# Side-chain changes in a nanobody designed against a tRNA ligase B5 domain

The target is the B5 domain from the beta subunit of Synechococcus sp. phenylalanine--tRNA ligase, the enzyme that attaches phenylalanine to its tRNA. The site is a mostly helical surface where aromatic and aliphatic side chains lie among charged ones.

Target sequence: PLERTLKLRLSRLIDVLGEEVRPEDVEEILPALGFQLSRCQAVAPEAPPLPATETAGVAGCVWQVSVPPYRLRDVEREIDLIEEFARLYGYDRFSE

Starting nanobody (VHH, 122 residues): EVQLVESGGGLVQPGGSLTLSCAASGSISRILIMAWYRQAPGKKRELVAGISSGGDTKYMDSVKGRFTISRDNAKNSVYLQMNSLRAEDTAVYYCAALIFLDTPDNKIRNYWGQGTLVTVSS

Predicted structure:
């Protein structure tokens, strides 16, 4: 395709990296690498949950990420975005 | 299981040179970042130099022009050439790597070596 938009789930990013990541970090790093991001849409139950889970806990959020044309060959899936994020995020997060 | 093994530390006079080496082994799909950190007694561990899979490098200000980081992707190794060493460079130097594991669950994890001591003293 001439254009590609990928969903990036905060929960998957955290799972892959094994550590907490703030949405603000993603919103700083990915645009610096040339990706365009939507607002992070909260992932919450669409309807009030059954009594056991009636308070919607935001499990995370999801971005729609536009892949620039020069990256279409190497950024095809959500995991590729996570890898790009991790490369830049990791330099300053190795402390401790 | 990934292991990082450093070598090349030792005692050197001010103005001298050392080359540190670090090799990664284990269940590695690819290495995203390799880096050197150091920790002097009573101080916080700090990034000395890093190199990404794409070849981008980063150096702390006090070592720019004196230290050079490089990597050998075929050997999963990173090197730190340290020139014009000063007493303030005395520390335990640690290799670190951000690794995309060769496992079906697609995990990316940080690994640390055991450290190698560099002492700069007359």
């Amino acid at each position: 395709p001439l254009e590609r938009t990928l969903k990036l789930r905060l929960s998957r990013l955290i799972d892959v990296l094994g550590e907490e990541v703030r949405p603000e970090d993603v919103e700083e790093i990915l645009p610096a690498l040339g990706f365009q991001l939507s607002r992070c849409q909260a992932v919450a139950p669409e309807a009030p949950p059954l009594p056991a889970t009636e308070t919607a806990g935001v499990a995370g959020c999801v971005w729609q990420v536009s892949v620039p044309p020069y990256r279409l060959r190497d950024v095809e899936r959500e995991i590729d975005l996570i890898e790009e994020f991790a490369r830049l995020y990791g330099y300053d997060r190795f402390s401790e | 299981e990934v292991q990082l093994v450093e070598s090349g530390g030792g005692l050197v006079q001010p103005g001298g040179s050392l080359t540190l080496s670090c090799a990664a082994s284990g269940s590695i799909s690819r290495i995203l970042i390799m880096a050197w950190y150091r920790q002097a007694p009573g101080k916080k561990r700090e990034l000395v130099a890093g190199i990404s899979s794409g070849g981008d490098t980063k150096y702390m200000d006090s070592v720019k022009g004196r230290f050079t980081i490089s990597r050998d992707n075929a050997k999963n190794s990173v090197y730190l050439q340290m020139n014009s060493l000063r007493a303030e460079d005395t520390a335990v130097y640690y290799c670190a790597a951000l690794i995309f594991l060769d496992t079906p669950d697609n995990k990316i994890r940080n690994y640390w070596g055991q450290g190698t001591l560099v002492t700069v003293s007359s």

All structures and binding outcomes described here are computed rather than measured. Residues are numbered sequentially along each chain, without an antibody numbering scheme. Each variant is made from, and compared with, the best design so far, called the parent.

In the starting model, all three of the binder's complementarity-determining regions (CDRs) meet the target. CDR1 lies against target Glu83, Arg87, Gly90 and Tyr91, and CDR2 also contacts Tyr91. CDR3 reaches from target Asp15 and Val16 to Phe94, where the binder's framework residues Tyr37 and Trp112 join it.

## R30G/A96F

For the R30G/A96F variant, predicted binding deteriorates. In the parent, Arg30 of CDR1 forms a salt bridge with target Glu83, and Ala96 of CDR3 rests against target Phe94. The variant cannot be placed reliably on the target, so its contacts are unknown. Glycine cannot make the salt bridge, and phenylalanine may be too large for the space alanine occupies, but this comparison does not separate the two effects. The parent is kept.

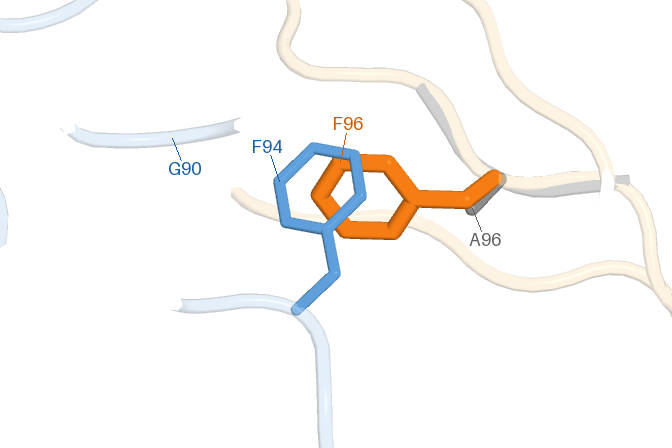
A96F is shown near target Gly90 and Phe94 with the variant laid onto the parent's pose, the old side chain in gray, the new one in orange and target residues in blue. Throughout, dashed lines are the polar contacts of just the one model drawn; a bond that most other predictions lack is treated as absent in the text.

## G54Y

Variant G54Y has greatly increased predicted affinity relative to the parent. Gly54 of CDR2 makes no consistent contact, whereas tyrosine here forms hydrogen bonds with target Arg71, Glu84 and Arg87 and lies against the last two. Tyrosine probably suits this charged patch because its ring can cover the nonpolar stems of long side chains while its hydroxyl can both donate and accept hydrogen bonds. G54Y is carried forward.

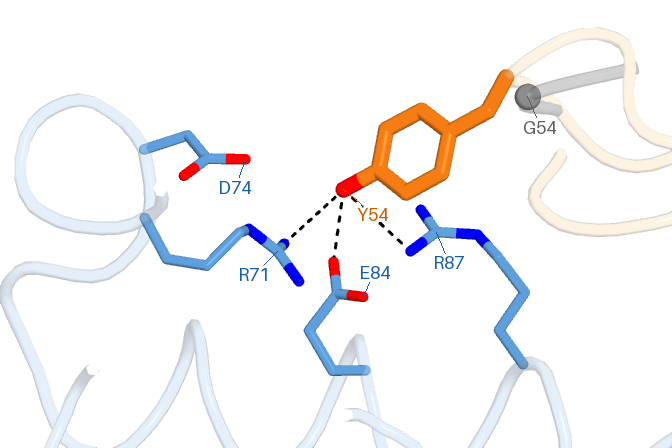
G54Y is shown with target Arg71, Asp74, Glu84 and Arg87.

## I33Y

The I33Y change is predicted to weaken affinity sharply. Ile33 of CDR1 nestles among target Arg87, Gly90, Tyr91 and Phe94. Tyrosine keeps only the contact with Tyr91, adding a hydrogen bond to its backbone. A long, flat side chain apparently fits this spot less well than a compact, branched one, and the new bond does not seem to repay the lost packing. Ile33 stays.

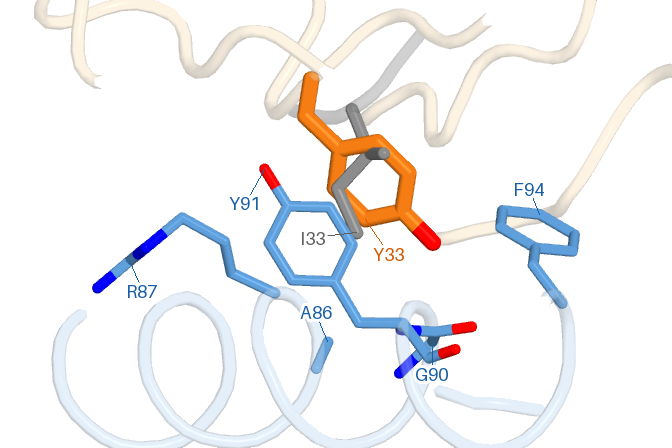
I33Y is shown with target Ala86, Arg87, Gly90, Tyr91 and Phe94.

## G50S

For the G50S variant, binding is expected to deteriorate. Position 50 of CDR2 only grazes target Tyr91, whether it holds glycine or serine, and elsewhere binder Lys107 gains a contact with target Val16. These contacts do not explain the decline. Gly50 is retained.

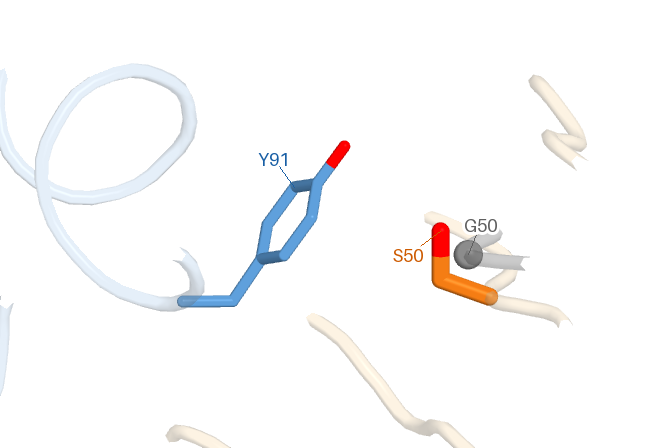
G50S is shown beside target Tyr91.

## K58A/N110D

Variant K58A/N110D has far lower predicted affinity than the parent. Lys58 of CDR2 lies against target Tyr91 in the parent, and Asn110 of CDR3 against target Phe94, but the variant yields no dependable model of the complex. Alanine lacks the long stem with which lysine can cover a ring, and aspartate would bring a charge next to a hydrophobic side chain. Either could contribute, and neither change is kept.

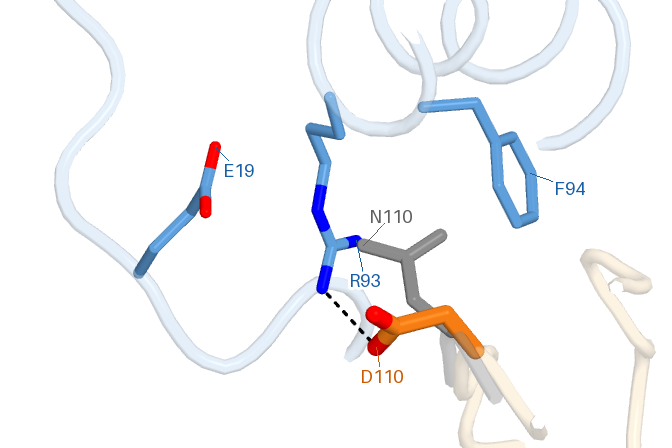
N110D is shown with target Glu19, Arg93 and Phe94.

## S53G

S53G greatly weakens the computed affinity. Ser53 of CDR2 forms a hydrogen bond with target Arg87, which glycine scarcely reaches. Binder Tyr54 also loses its hydrogen bond to Arg87, although binder Leu32 gains packing and a backbone hydrogen bond there. Since bonds are gained as well as lost, their exchange may not be the cause. Another possibility is that glycine makes the loop carrying Tyr54 too flexible. Ser53 stays.

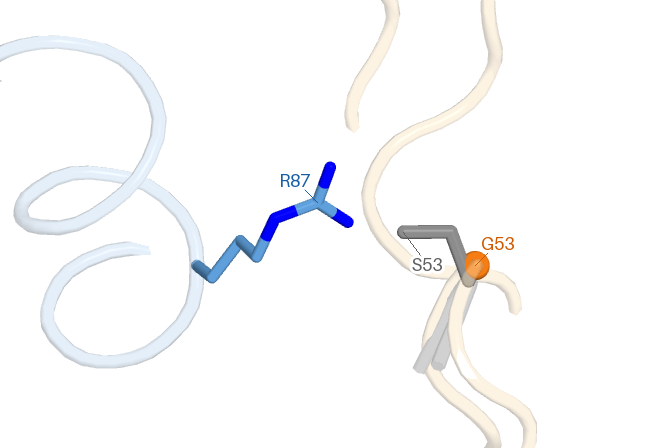
S53G is shown beside target Arg87.

## A96F

For the A96F variant, predicted binding deteriorates severely. The small methyl group of binder Ala96 contacts target Phe94, and with phenylalanine in its place no reliable binding arrangement emerges. Binder Tyr37, Leu98 and Trp112 also surround Phe94, so there is probably no room for another ring. A96F is thus unfavorable without R30G, although the effect of R30G alone remains unknown. Ala96 is retained.

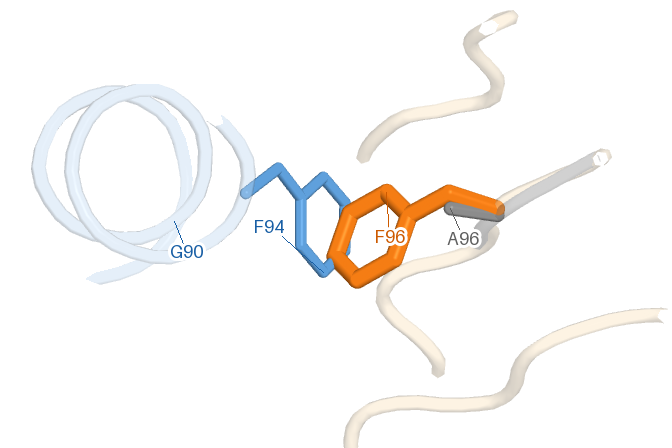
A96F is shown near target Gly90 and Phe94, with the variant superimposed on the parent's pose.

## K58I/D105W

Variant K58I/D105W falls far below the parent in predicted affinity. In the parent, Lys58 contacts target Tyr91, while Asp105 of CDR3 only brushes target Arg12. The variant's position on the target is too uncertain to assign contacts. Branching at position 58, or the exchange of a small acid for a bulky ring at 105, could disturb the fit. Both changes are dropped.

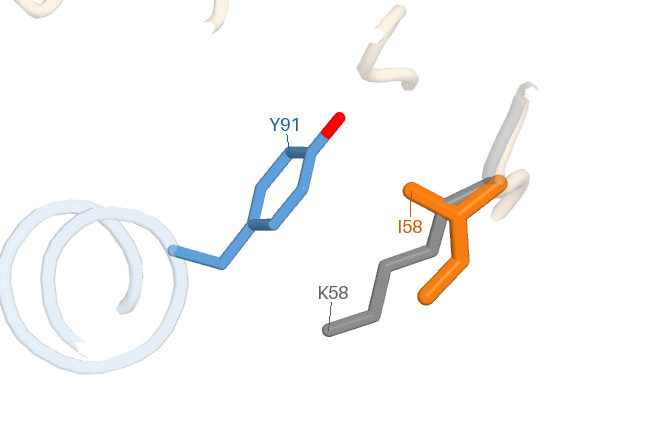
K58I is shown beside target Tyr91, with the variant laid onto the parent's pose.

## R30Y/D56N

Together, R30Y/D56N are predicted to weaken affinity greatly. The salt bridge from binder Arg30 to target Glu83 gives way to a hydrogen bond and packing from tyrosine. Position 56 of CDR2 remains at the fringe of target Tyr91, and binder Leu32 gains a contact with target Arg87. Loss of the charge pair is a plausible cause, but D56N also removes a charge and cannot be excluded. The parent stands.

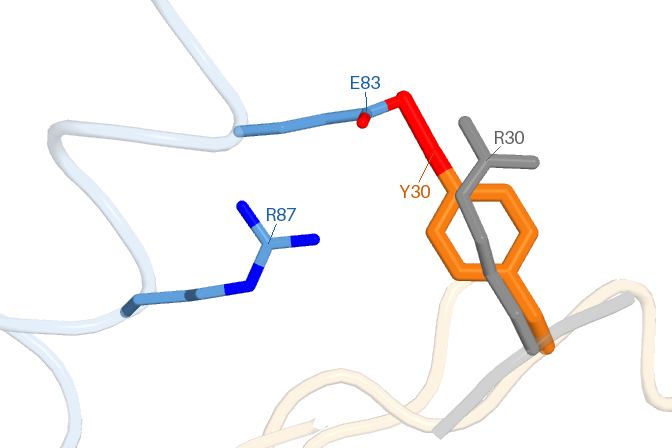
R30Y is shown with target Glu83 and Arg87.

## K58F/F100N

For the K58F/F100N variant, binding is expected to deteriorate sharply. The parent sets Lys58 against target Tyr91, and Phe100 of CDR3 against target Ile79 and Glu83. No trustworthy complex is obtained for the variant. Small, polar asparagine is probably a poor substitute for a ring covering isoleucine, and a rigid ring at 58 may not fit where flexible lysine does. The two effects cannot be separated, and neither change is carried forward.

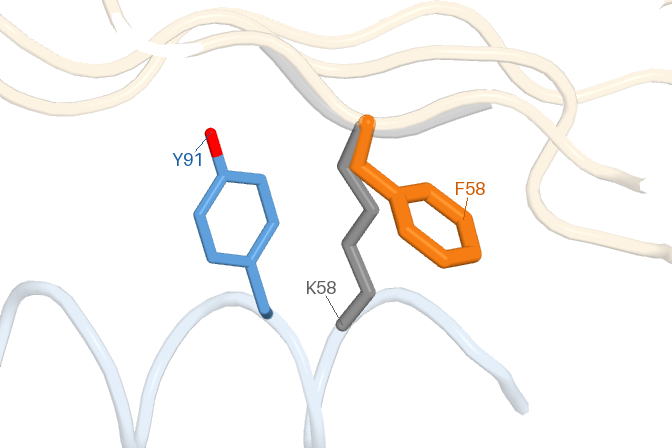
K58F is shown beside target Tyr91, with the variant superimposed on the parent's pose.

## S52D/D56E

Variant S52D/D56E has increased predicted affinity relative to the parent. Ser52 of CDR2 lies against target Arg87 and makes a backbone hydrogen bond to target Tyr91. Aspartate loses that bond but keeps the packing and adds a salt bridge with Arg87. At binder position 56, a marginal contact with Tyr91 disappears.

Binder Ser53 and Tyr54 both give up their hydrogen bonds to Arg87, so the arginine in effect trades neutral partners for a charged one. That trade may explain the gain, although neither change is tested alone. Both enter the new parent.

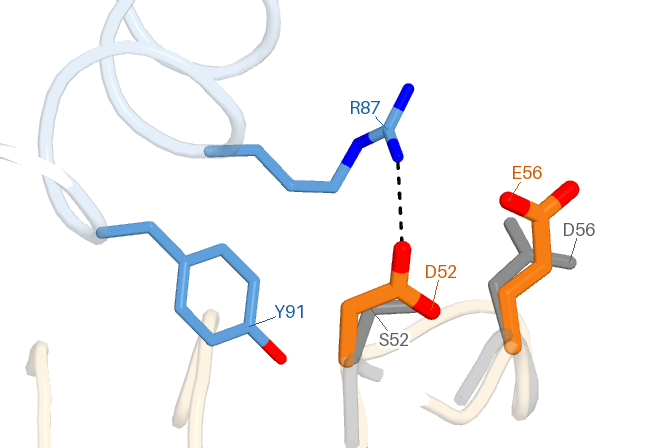
S52D/D56E is shown with target Arg87 and Tyr91.

## K58I/L98I

The K58I/L98I pair weakens the modelled affinity. Isoleucine at binder position 58 still contacts target Tyr91. In CDR3, Leu98 touches target Ala86 and Phe94, whereas Ile98 leaves Ala86 and meets Gly90, Arg93 and Phe94. Binder Asn110 gains a hydrogen bond to Arg93, and binder Ile33 loses contact with Phe94. Moving the branch point at 98 may unsettle the packing around that ring, though K58I could also be responsible. The parent is kept.

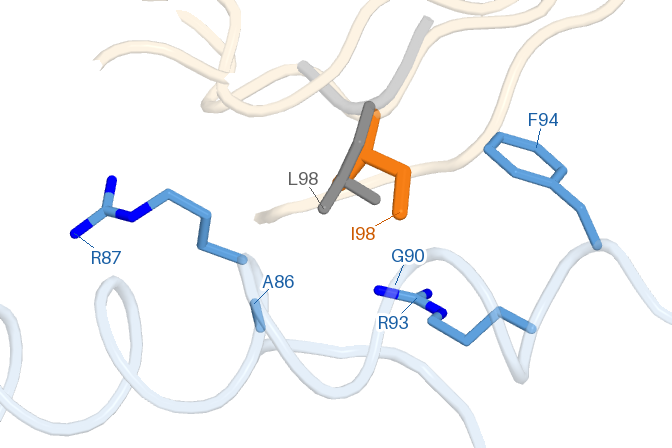
L98I is shown with target Ala86, Arg87, Gly90, Arg93 and Phe94.

## N106E

For the N106E variant, predicted binding improves. Asn106 of CDR3 only skims target Arg12, Val16 and Ile79. Glutamate forms a salt bridge with Arg12 and rests against Ile79. Its extra methylene group probably supplies reach and some nonpolar surface, while its carboxylate complements the arginine. N106E is carried forward.

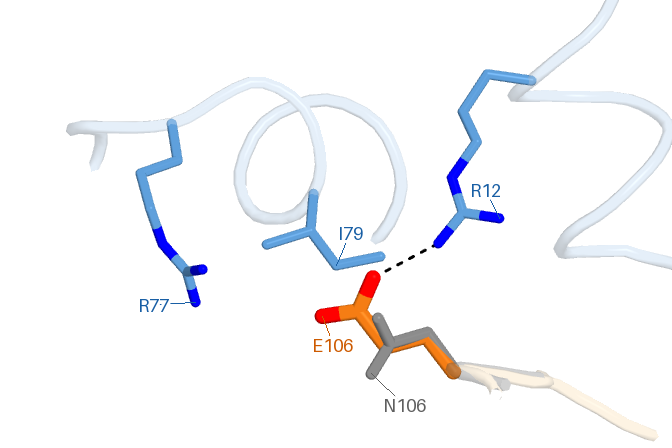
N106E is shown with target Arg12, Arg77 and Ile79.

## N110I

Variant N110I roughly matches the parent in predicted affinity. Isoleucine preserves the contact that binder Asn110 makes with target Phe94 and adds one with target Arg93. The position seems to accept either a neutral polar or an aliphatic side chain of this size, and the extra contact brings no clear benefit. Asn110 stays.

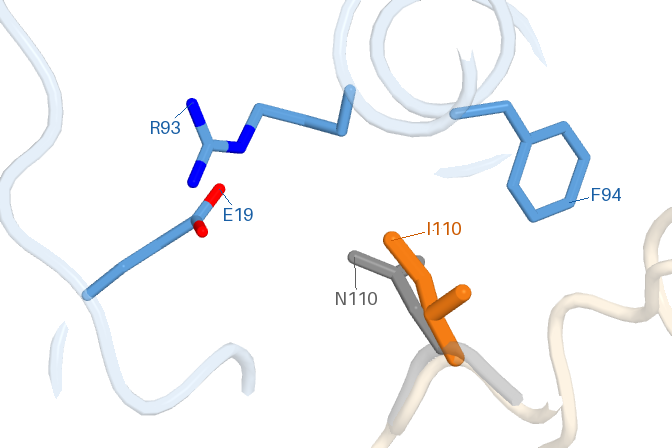
N110I is shown with target Glu19, Arg93 and Phe94.

## I108E

I108E is predicted to weaken affinity severely. Ile108 of CDR3 makes a backbone-to-backbone hydrogen bond with target Val16 and fits among Val16, Leu17, Glu83 and Ala86. Glutamate keeps the Val16 interactions but loses the other packing, and it brings a negative charge close to Glu83.

Binder residues 98, 108 and 110 gain contacts with target Arg93, while binder Ile33 and Leu98 lose theirs with Phe94. Charge repulsion and poorer hydrophobic packing probably combine to produce the decline. Ile108 is retained.

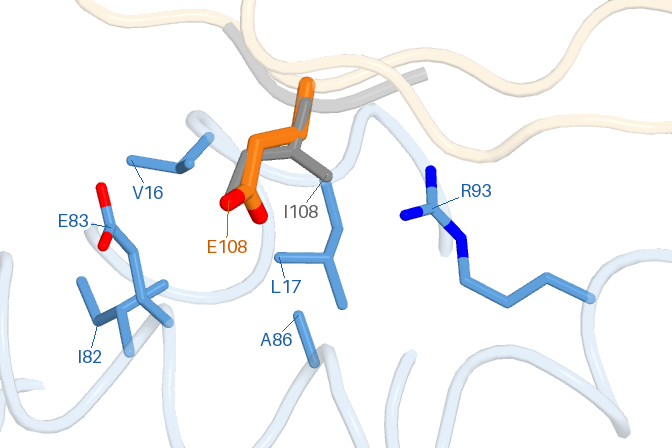
I108E is shown with target Val16, Leu17, Ile82, Glu83, Ala86 and Arg93.

## R109Y

For the R109Y variant, computed binding deteriorates greatly. Arg109 of CDR3 forms hydrogen bonds with the backbone of target Val16 and Leu17, whereas tyrosine finds no lasting contact. Binder Phe100 gains a contact with Val16, but binder Ile108 loses target Glu83 and Ala86, and binder Ile33 loses target Phe94. Arginine offers several donors for backbone carbonyls, and its bonds may help seat the neighboring Ile108. The parent stands.

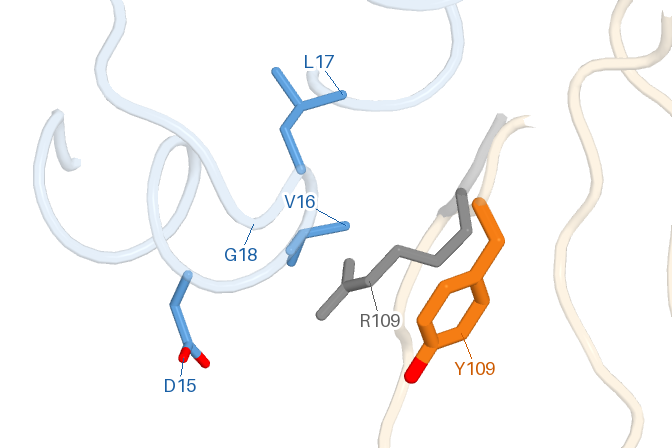
R109Y is shown with target Asp15, Val16, Leu17 and Gly18.

## E106Y

Variant E106Y has decreased predicted affinity relative to the parent. Tyrosine still lies against target Ile79 but cannot form the salt bridge with target Arg12. Elsewhere, binder Ile108 loses contact with target Glu83, and the binder's framework Arg45 gains a salt bridge with target Glu96. Taken with N106E, this suggests that the charge at position 106 matters beyond the packing. Glu106 stays.

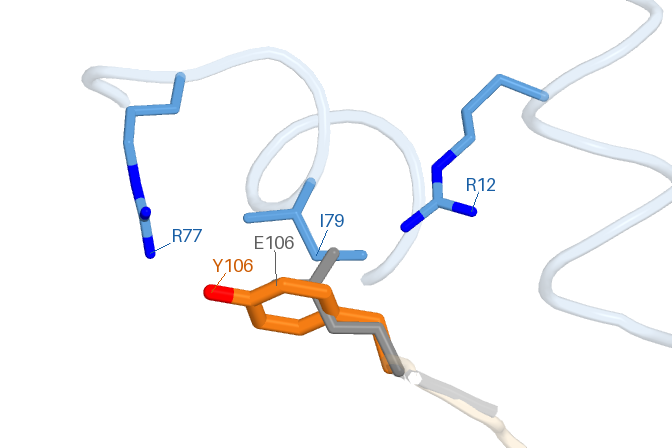
E106Y is shown with target Arg12, Arg77 and Ile79.

## S53R

S53R leaves predicted affinity about as it is. In this parent, Ser53 has only a glancing contact with target Arg87. Arginine lies against Arg87, and binder Leu32 gains a contact with target Glu83. The added packing may be offset by the proximity of two positive charges. Tolerance of arginine here, against the poor showing of glycine in an earlier parent, fits the idea that a side chain at 53 helps to steady the loop. Ser53 is kept.

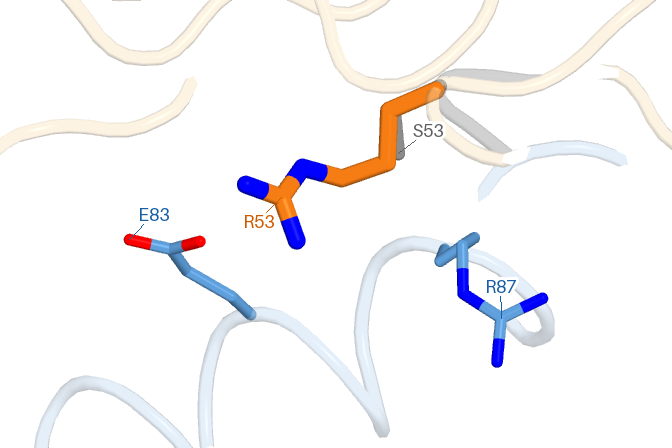
S53R is shown with target Glu83 and Arg87.

## I108V

For the I108V variant, binding is predicted to deteriorate. Valine preserves the backbone hydrogen bond with target Val16 and the packing against Val16 and Leu17, but no longer reaches target Glu83 or Ala86. The penalty is smaller than for glutamate, which suggests that hydrophobic character preserves part of the fit and that isoleucine's extra carbon completes it. Ile108 is retained.

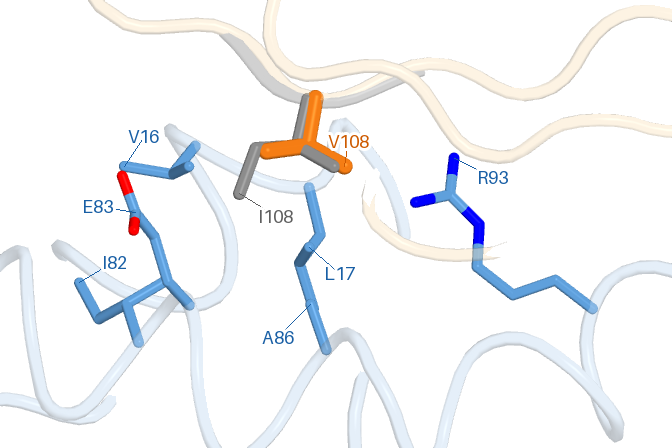
I108V is shown with target Val16, Leu17, Ile82, Glu83, Ala86 and Arg93.

## The final design: S52D/G54Y/D56E/N106E

The best design of the series carries three changes in CDR2 and one in CDR3. Its predicted binding is far better than that of the starting nanobody, and its interface is modelled with confidence.

Final sequence: EVQLVESGGGLVQPGGSLTLSCAASGSISRILIMAWYRQAPGKKRELVAGIDSYGETKYMDSVKGRFTISRDNAKNSVYLQMNSLRAEDTAVYYCAALIFLDTPDEKIRNYWGQGTLVTVSS

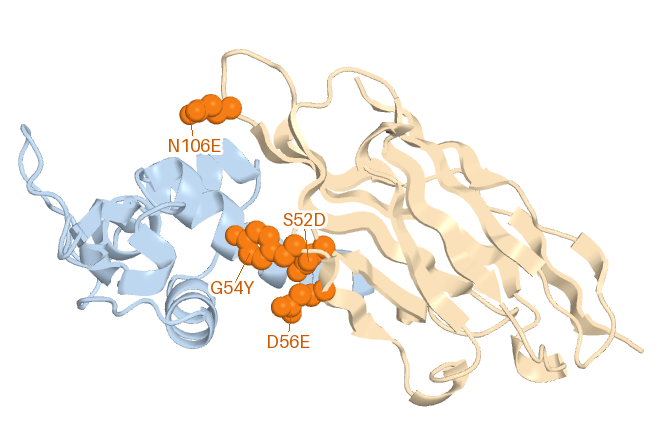
The whole final complex is shown with the target in pale blue, the binder in pale orange and the side chains that differ from the start as orange spheres.

## What this target wants from a binder

The predictions favor closely fitted packing around target Tyr91 and Phe94. Binder Ile33 touches both rings, Leu47 and Lys58 lie against Tyr91, and Tyr37, Ala96, Leu98, Asn110 and Trp112 surround Phe94. Position 33 does better with isoleucine and position 96 with alanine than with the aromatic replacements tried, while 110 tolerates isoleucine. Every variant that replaces binder Arg30, Lys58, Leu98 or Phe100 fares worse, but always alongside a second change, so the case for keeping each is less certain.

At target Val16 and Leu17, the models favor a hydrophobic side chain at binder position 108 long enough to reach Ala86, with Arg109 beside it bonding to the target backbone. At the charged patches they favor complementary partners: binder Tyr54 against target Arg71, Glu84 and Arg87, binder Glu106 opposite Arg12, and probably binder Asp52 opposite Arg87. Salt bridges from binder Arg30 to target Glu83 and from binder Lys107 to target Asp15 complete the pattern.

The predictions argue against aromatic replacements at binder positions 33, 96, 106 and 109, an acidic or shorter side chain at 108, glycine at 53 and serine at 50. The predicted gains come from variants that give the target's charged residues suitable partners while leaving the hydrophobic contacts intact.